The target is a putative Zn-dependent protease from Pseudomonadota, and the sequence used here may be just one domain of it. Its binding site is a mostly helical surface where nonpolar side chains lie among charged and polar ones.

Target sequence: MNDDMLDRLRAQTGGVRDGALLRFSIANTLLGLSRYAEAADEFREALRFDPTYSAAWKLLGKALLAANDEPGAAAAWTSGIEAAVRRGDKQAEKEMTVFLRRLPGQ

The binder is a nanobody (VHH), starting from this sequence: AVQLQASGGGFVQPGGSLRLSCAASGLTDIIDAMGWFRQAPGKEREFVSAINLDDGSTYYADSVKGRFTISRDNSKNTVYLQMNSLRAEDTATYYCAAAFLADLRAVSDVNYWGQGTQVTVSS

Folding the sequences together gives this model.
């Protein structure tokens, strides 16, 4: 289990090591523990530090979907596509377009 | 959570072949890659092969390139490792792995591990 790793990562929030990568790492750990709503909150923190972080947009939507929040997942992937387009990230744009298209009943 | 069930290991002579399979179950929508790692006694767990579950791209460690082939079924929930021209140095416990992100290459990329299956290549 990654509870000890989560504690070590969280201890670094608010300090000089806080940032998009730290928040993404915390969120990934929570996602692996099936703590989906908490993971989504930390992915949003990563995106506050870096709004162009395509991996964070992708996993935010997946975490929200796992938490049964389909409108939230759609919003996350829509925002992620817009960010990917602005930076020319064709791969991230394609991936999130597929995710968005696979949602039932949008 | 995602659960991984690996099978297909066994005992084989040098030059022989084995096929491993790994079935993923649970919340499989959160993973974008599956693959295989292996660990020989006294050695670190090392990357063998991975497949991108979104676009089907495949990747191999140099030591297995040309001998091993990773593939998946149409459901994307089961991956296979066809191991041909097996050598004694391929003897290891093989672990199925799954990752949230498609770039699966290292132990640190892995989010879920399966139980190991033993592959033994010996005369």
């Amino acid at each position: 289990m990654n509870d000890d790793m989560l504690d070590r990562l969280r201890a670094q929030t608010g300090g000089v090591r806080d940032g998009a990568l730290l928040r993404f790492s915390i969120a990934n750990t929570l996602l692996g523990l099936s703590r989906y709503a908490e993971a989504a909150d930390e992915f949003r923190e990563a995106l506050r530090f870096d709004p162009t972080y395509s991996a964070a947009w992708k996993l935010l939507g997946k975490a929200l979907l796992a938490a049964n929040d389909e409108p939230g997942a759609a919003a996350a992937w829509t925002s992620g596509i817009e960010a990917a387009v602005r930076r020319g990230d064709k791969q991230a744009e394609k991936e999130m377009t597929v995710f968005l298209r696979r949602l039932p009943g949008q | 959570a995602v659960q991984l069930q690996a099978s297909g290991g066994g005992f084989v002579q040098p030059g022989g072949s084995l096929r491993l399979s790994c079935a993923a179950s649970g919340l499989t929508d959160i993973i974008d890659a599956m693959g295989w790692f292996r660990q020989a006694p006294g050695k670190e767990r090392e990357f063998v092969s991975a497949i991108n579950l979104d676009d089907g791209s495949t990747y191999y460690a140099d030591s297995v390139k040309g001998r091993f082939t990773i593939s998946r079924d149409n459901s994307k929930n089961t991956v296979y490792l066809q191991m041909n021209s097996l050598r004694a140095e391929d003897t290891a416990t093989y672990y199925c792995a799954a990752a949230f992100l498609a770039d699966l290459r290292a132990v640190s990329d892995v989010n879920y591990w399966g139980q190991g299956t033993q592959v033994t290549v010996s005369s």

All structures and binding outcomes here are computed, and none has been measured in an experiment. Residues are numbered sequentially along each chain, without an antibody numbering scheme.

The starting nanobody engages the site mainly through two loops. CDR1 lies against target Y36, K62 and A66, while CDR3 covers a patch that includes target L31, A55 and L59. Each variant is made from and compared with the best design so far, called the baseline. Edits always refer to binder residues.

The first variant is L101->D, at a CDR3 leucine that rests against target A55 and L59. It is predicted to diminish binding sharply, and the starting design stays the baseline. No reliable bound arrangement emerges. A likely reason is that aspartate must shed water to enter this nonpolar patch, a costly step for a charged group.

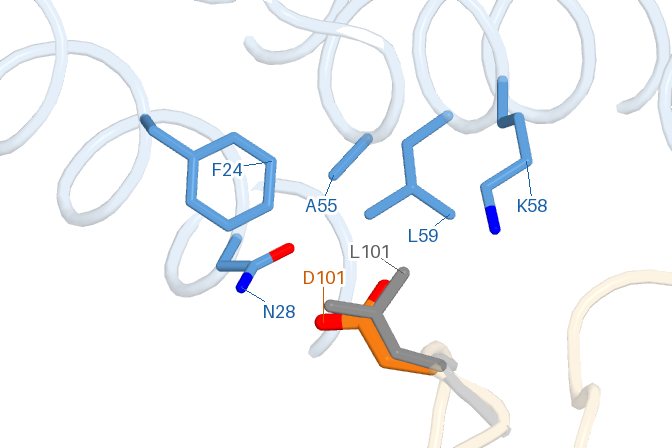
L101->D overlaid on the baseline pose, with the old side chain in gray, the new one in orange and target residues, including A55 and L59, in blue. Here and below, any dashes link polar atoms that lie close in one sampled model; a bond that most other predictions lack is treated as absent in the text.

In CDR1, I30->P replaces an isoleucine that only grazes target K62 and A66. Expected affinity is greatly reduced, and the edit is dropped. The nanobody cannot be placed with confidence. Since so little side-chain contact is at stake, the cause may lie in the backbone, where proline restricts the loop's shape and removes an amide hydrogen.

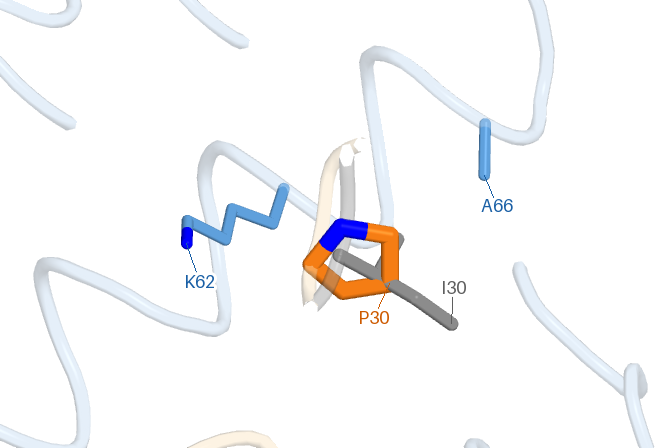
I30->P overlaid on the baseline pose, beside target K62 and A66.

D29->F changes the neighboring aspartate, which makes a backbone hydrogen bond to target K62. This edit is predicted to boost binding strongly, and the variant becomes the baseline. The phenylalanine settles against target L65 and A66, probably covering nonpolar surface that a carboxylate suits poorly. When a residue interacts only through its backbone, its side chain may have more to offer.

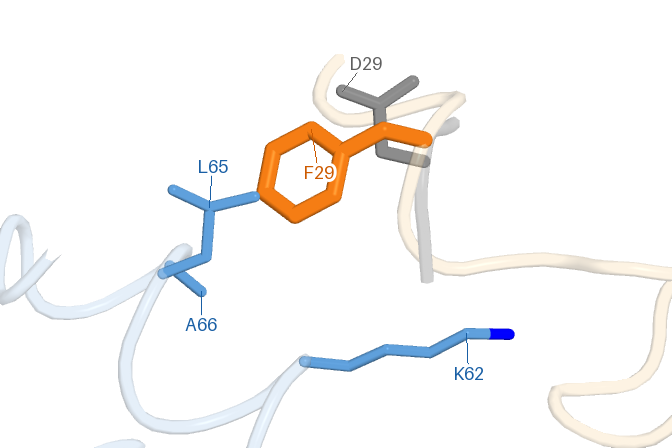
D29->F with target K62, L65 and A66.

With F29 in place, D32->L replaces the CDR1 aspartate that forms a salt bridge with target K62. The variant is expected to reduce affinity severely and is set aside. Its bound position is uncertain. Leucine is roughly similar in shape to aspartate but has no charge, so the target lysine is presumably left without its partner.

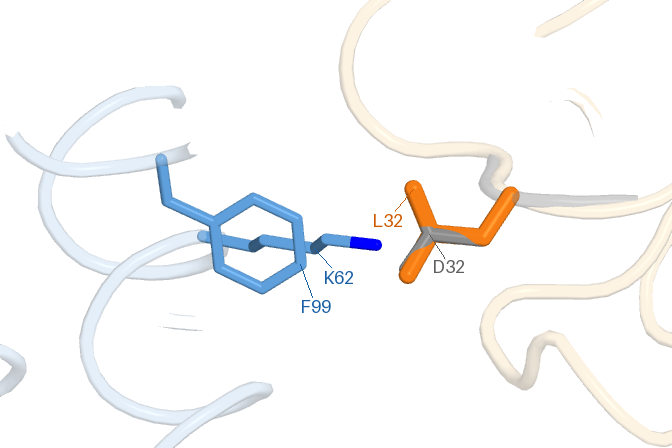
D32->L overlaid on the baseline pose, near target K62 and F99.

F29->I + F100->L exchanges aromatic rings for aliphatic side chains. Binder F29 contacts target L65 and A66, and F100 in CDR3 contacts target N28, L31, G32 and L59. Predicted binding is much diminished, so the baseline holds. The nanobody shifts, bringing I29 against target R102 and L100 against target L31, L59 and K62, while binder A1 loses its hydrogen bonds to target S34 and Y36. Either edit could be responsible.

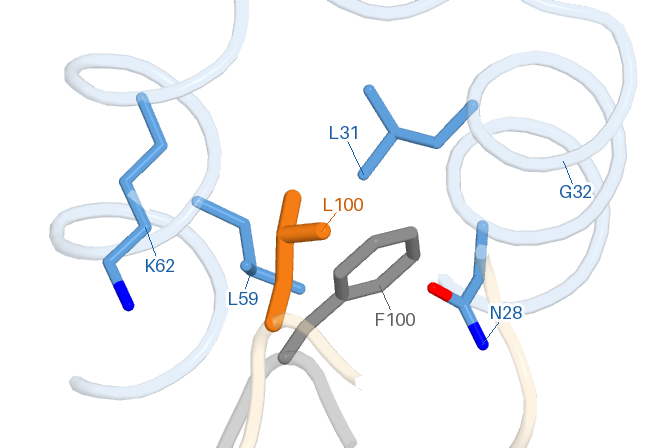
F100->L with target N28, L31, G32, L59 and K62.

I30->M alters a residue that, in the current baseline, touches target L31 and makes a backbone hydrogen bond to target K62. Expected affinity is essentially unchanged, and isoleucine stays. Methionine preserves those interactions and also leans on the lysine, but binder F100 loses contact with target N28 and G32, and binder A1 with target S34. The gains and losses may cancel.

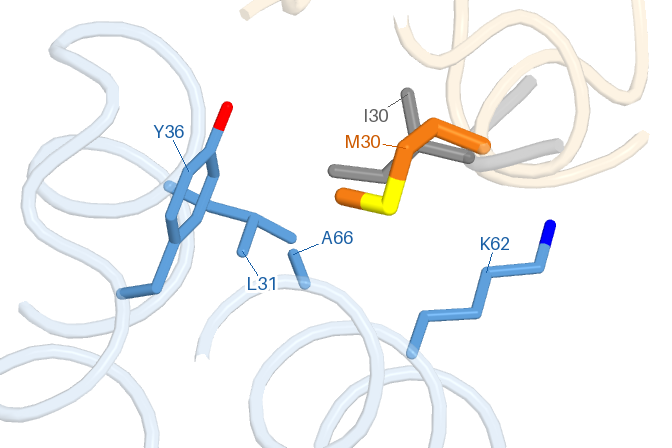
I30->M among target L31, Y36, K62 and A66.

D32->Y puts an aromatic residue in place of the aspartate paired with target K62. It is predicted to diminish binding greatly and is not kept. There is no dependable model of the complex, but the result suggests that a hydroxyl on a bulky ring cannot stand in for a compact negative charge.

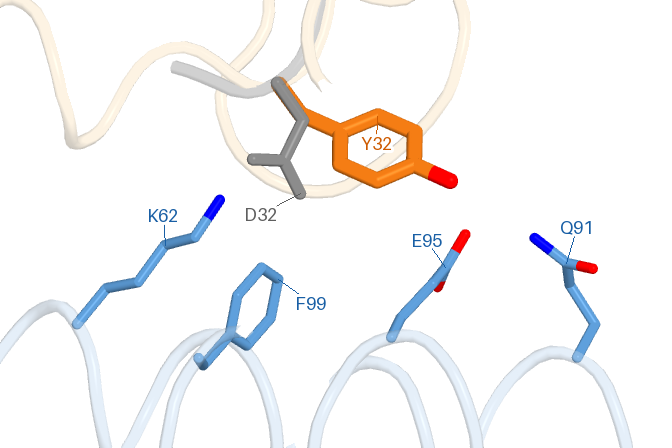
D32->Y overlaid on the baseline pose, near target K62, Q91, E95 and F99.

D32->V gives that same partner of target K62 a small, branched side chain. Affinity is expected to fall steeply, so aspartate remains. Again the binding geometry is unresolved. With small, medium and large replacements all faring badly, loss of the salt bridge is a simpler explanation than size.

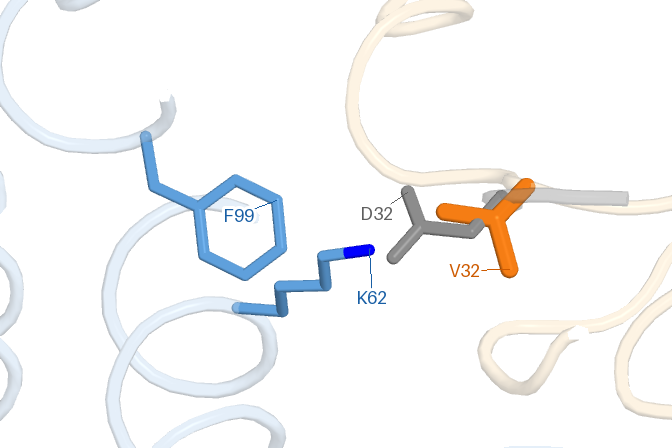
D32->V beside target K62 and F99.

F100->P + L101->Q edits adjacent CDR3 residues. The phenylalanine lies on target N28, L31, G32 and L59, and the leucine now touches target F24, A55 and L59. Together the edits are predicted to diminish binding drastically, and neither is retained. No convincing pose is found. Proline may distort the loop and glutamine may be too polar for its surroundings, though their effects cannot be separated.

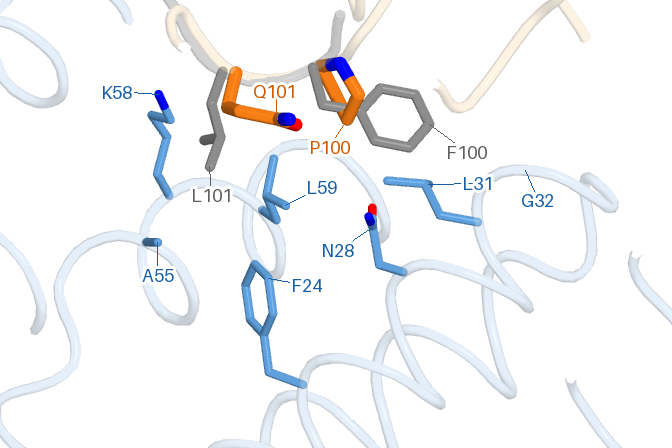
F100->P + L101->Q with target residues including F24, L31, A55 and L59.

In CDR1, F29->W + D32->N enlarges the ring on target L65 and A66 and neutralizes the aspartate facing target K62. A large reduction in affinity is expected, leaving the baseline as it is. The new contacts cannot be assigned reliably. Losing the charge at position 32 could account for the result, so it says little about tryptophan at 29.

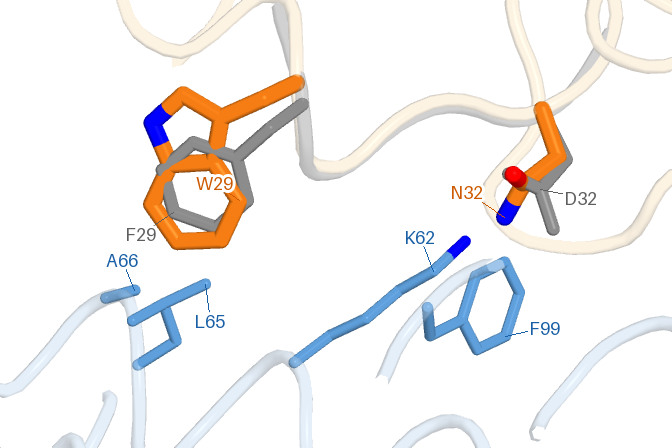
F29->W + D32->N overlaid on the baseline pose, with target K62, L65, A66 and F99.

F29->I now appears alone, replacing the ring that spans target L65 and A66. It is predicted to diminish binding substantially, and phenylalanine stays. Isoleucine reaches only target L65, which suggests that this position needs the reach or flat face of a ring as well as nonpolar character. This edit could also have been enough to undermine F29->I + F100->L.

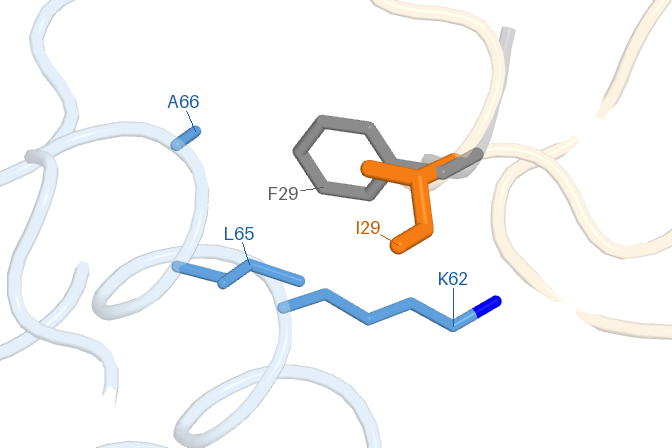
F29->I with target K62, L65 and A66.

I30->L + F100->A changes both loops. Binder I30 touches target L31 and hydrogen-bonds through its backbone to target K62, while F100 covers target N28, L31, G32 and L59. The pair is expected to enhance affinity, and both edits join F29 in the baseline.

L30 nestles against target Y36, K62 and A66, and A100 touches only target L59. In CDR3, N111 and Y112 gain hydrogen bonds to the backbone of target N28 and L31, respectively. Binder F29 also gains a backbone hydrogen bond to target K62, while A1 loses its bond to target S34. Removing the ring may let CDR3 settle differently as leucine reseats CDR1, but the credit belongs to the pair.

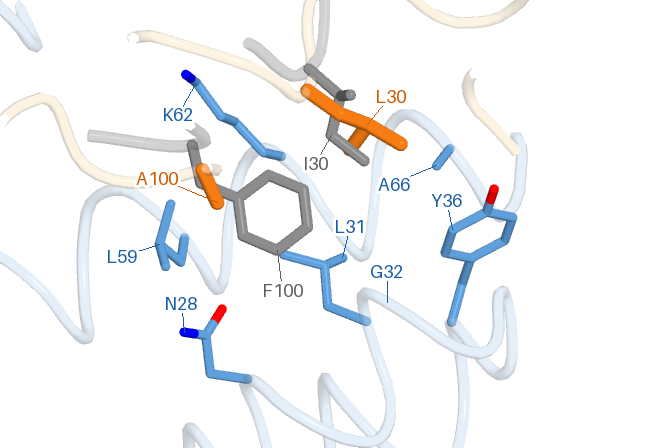
I30->L + F100->A with target residues including L31, Y36, L59, K62 and A66.

L101->W enlarges the CDR3 leucine, which in this baseline contacts target F24 and L59. Binding is predicted to diminish sharply, so leucine is retained. Tryptophan touches target F24 and A55 but no longer L59. Its broad, rigid ring probably cannot sit where leucine does, even though both side chains are hydrophobic.

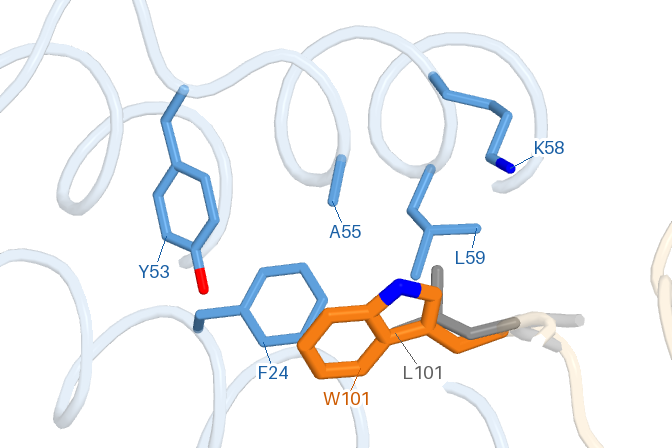
L101->W among target F24, Y53, A55, K58 and L59.

In CDR2, D54->L replaces an aspartate lying close to another negative charge, target E95. The edit is predicted to boost binding and is carried into the baseline. Leucine rests against the glutamate, and the backbone hydrogen bonding to target K62 passes from binder F29 to L30 and A100. The gain plausibly combines relief of repulsion with new packing, since even glutamate has a nonpolar stretch in its side chain.

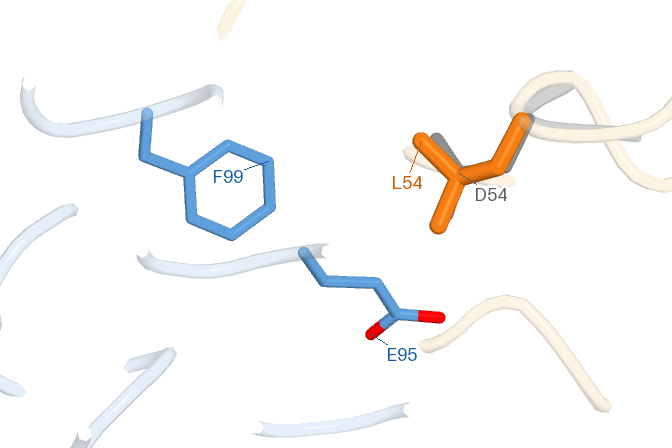
D54->L beside target E95 and F99.

F29->L + L101->W alters the ring now touching target K62, L65 and A66, along with the leucine on target F24, A55 and L59. This variant is expected to reduce affinity greatly and is discarded. L29 keeps only target L65 and W101 only target A55. A new salt bridge from binder D32 to target K58 apparently cannot offset the lost packing. Because L101->W was already damaging alone, the share due to F29->L is unclear.

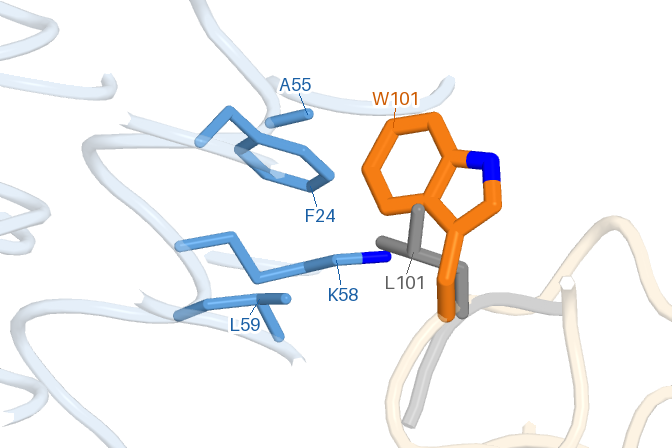
L101->W with target F24, A55, K58 and L59.

F29->L + L54->K combines the same edit at target K62, L65 and A66 with a lysine in place of the leucine on target E95. Predicted binding is far weaker, and the baseline stands. L29 again contacts only target L65. K54 forms a salt bridge with target E95 but also approaches the positive charge of target K58. Lost packing, repulsion or both may be responsible, a reminder to check all the neighbors of an added charge.

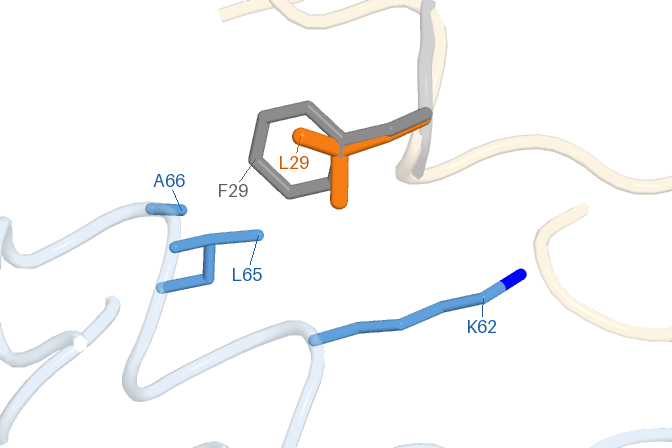
F29->L with target K62, L65 and A66.

Y112->F removes the hydroxyl from a CDR3 tyrosine that hydrogen-bonds to the backbone of target L31 and lies against target G32. The edit is expected to leave affinity about the same, and tyrosine stays. The ring still meets target G32, the hydrogen bond disappears, and binder D32 comes near the like-charged target E95. That bond may be worth little overall, since its partners can also bond to water.

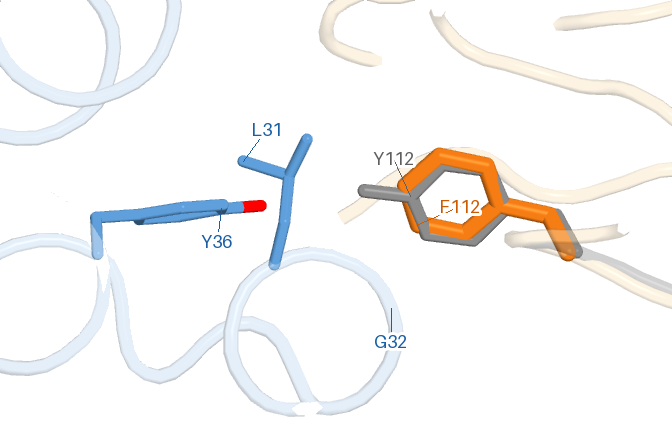
Y112->F beside target L31, G32 and Y36.

L54->T substitutes a shorter, polar residue for the leucine against target E95. It is predicted to diminish binding and is not adopted. Threonine only brushes target Q91 and E95, although binder F29 gains a backbone hydrogen bond to target K62 and D32 a salt bridge to target K58. Because threonine is also uncharged, the comparison suggests that leucine's packing matters beyond the removal of repulsion.

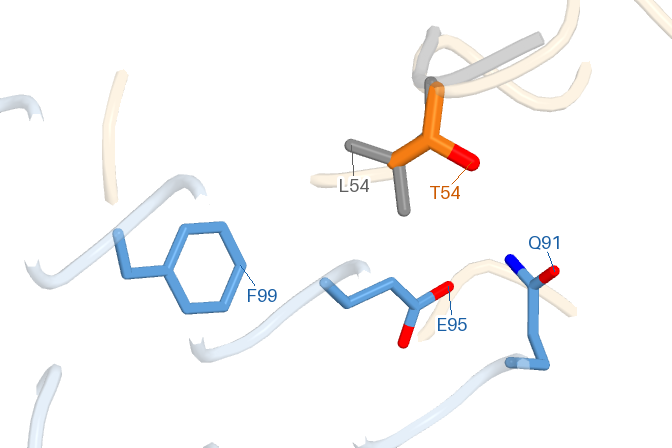
L54->T near target Q91, E95 and F99.

N111->Q lengthens a CDR3 asparagine that hydrogen-bonds to both the backbone and the side chain of target N28. Reduced affinity is expected, so asparagine is kept. Glutamine holds the side-chain bond but loses the backbone one, and binder L101 loses touch with target F24. The extra methylene probably moves the amide out of its best position.

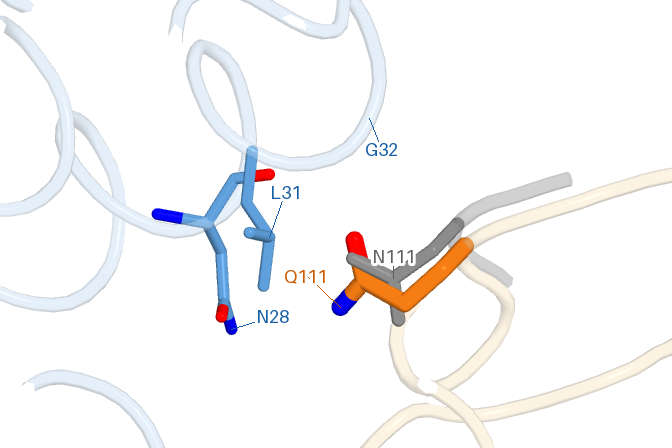
N111->Q with target N28, L31 and G32.

The best design of the series carries D29->F + I30->L + D54->L + F100->A. It is predicted to bind far better than the starting nanobody, and its interface is modelled with confidence.

Final sequence: AVQLQASGGGFVQPGGSLRLSCAASGLTFLIDAMGWFRQAPGKEREFVSAINLLDGSTYYADSVKGRFTISRDNSKNTVYLQMNSLRAEDTATYYCAAAALADLRAVSDVNYWGQGTQVTVSS

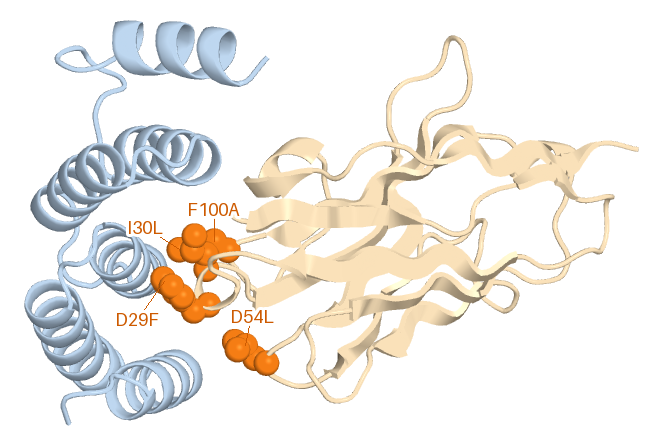
The whole final complex, with the target in pale blue, the binder in pale orange and side chains that differ from the start as orange spheres.

Against this target, the predictions favor closely fitted nonpolar side chains around a charge pair. Binder position 32 calls for aspartate to pair with target K62, which also makes hydrogen bonds with the backbone of binder L30 and A100. Phenylalanine is preferred at 29 to span target K62, L65 and A66, with leucines at 27 and 30 covering target Y36 and A66. In CDR3, leucine at 101 fits target F24, A55 and L59, and alanine at 100 is favored in combination with L30. Asparagine at 111 suits target N28, while either tyrosine or phenylalanine serves at 112 against target G32. In CDR2, leucine at 54 is the best of the residues tried beside target E95.

The predictions argue against removing the charge at binder position 32, giving up the ring at 29, placing proline at 30, or putting aspartate or tryptophan at 101. Less severe penalties are expected from aspartate or threonine at 54 and from a longer amide at 111.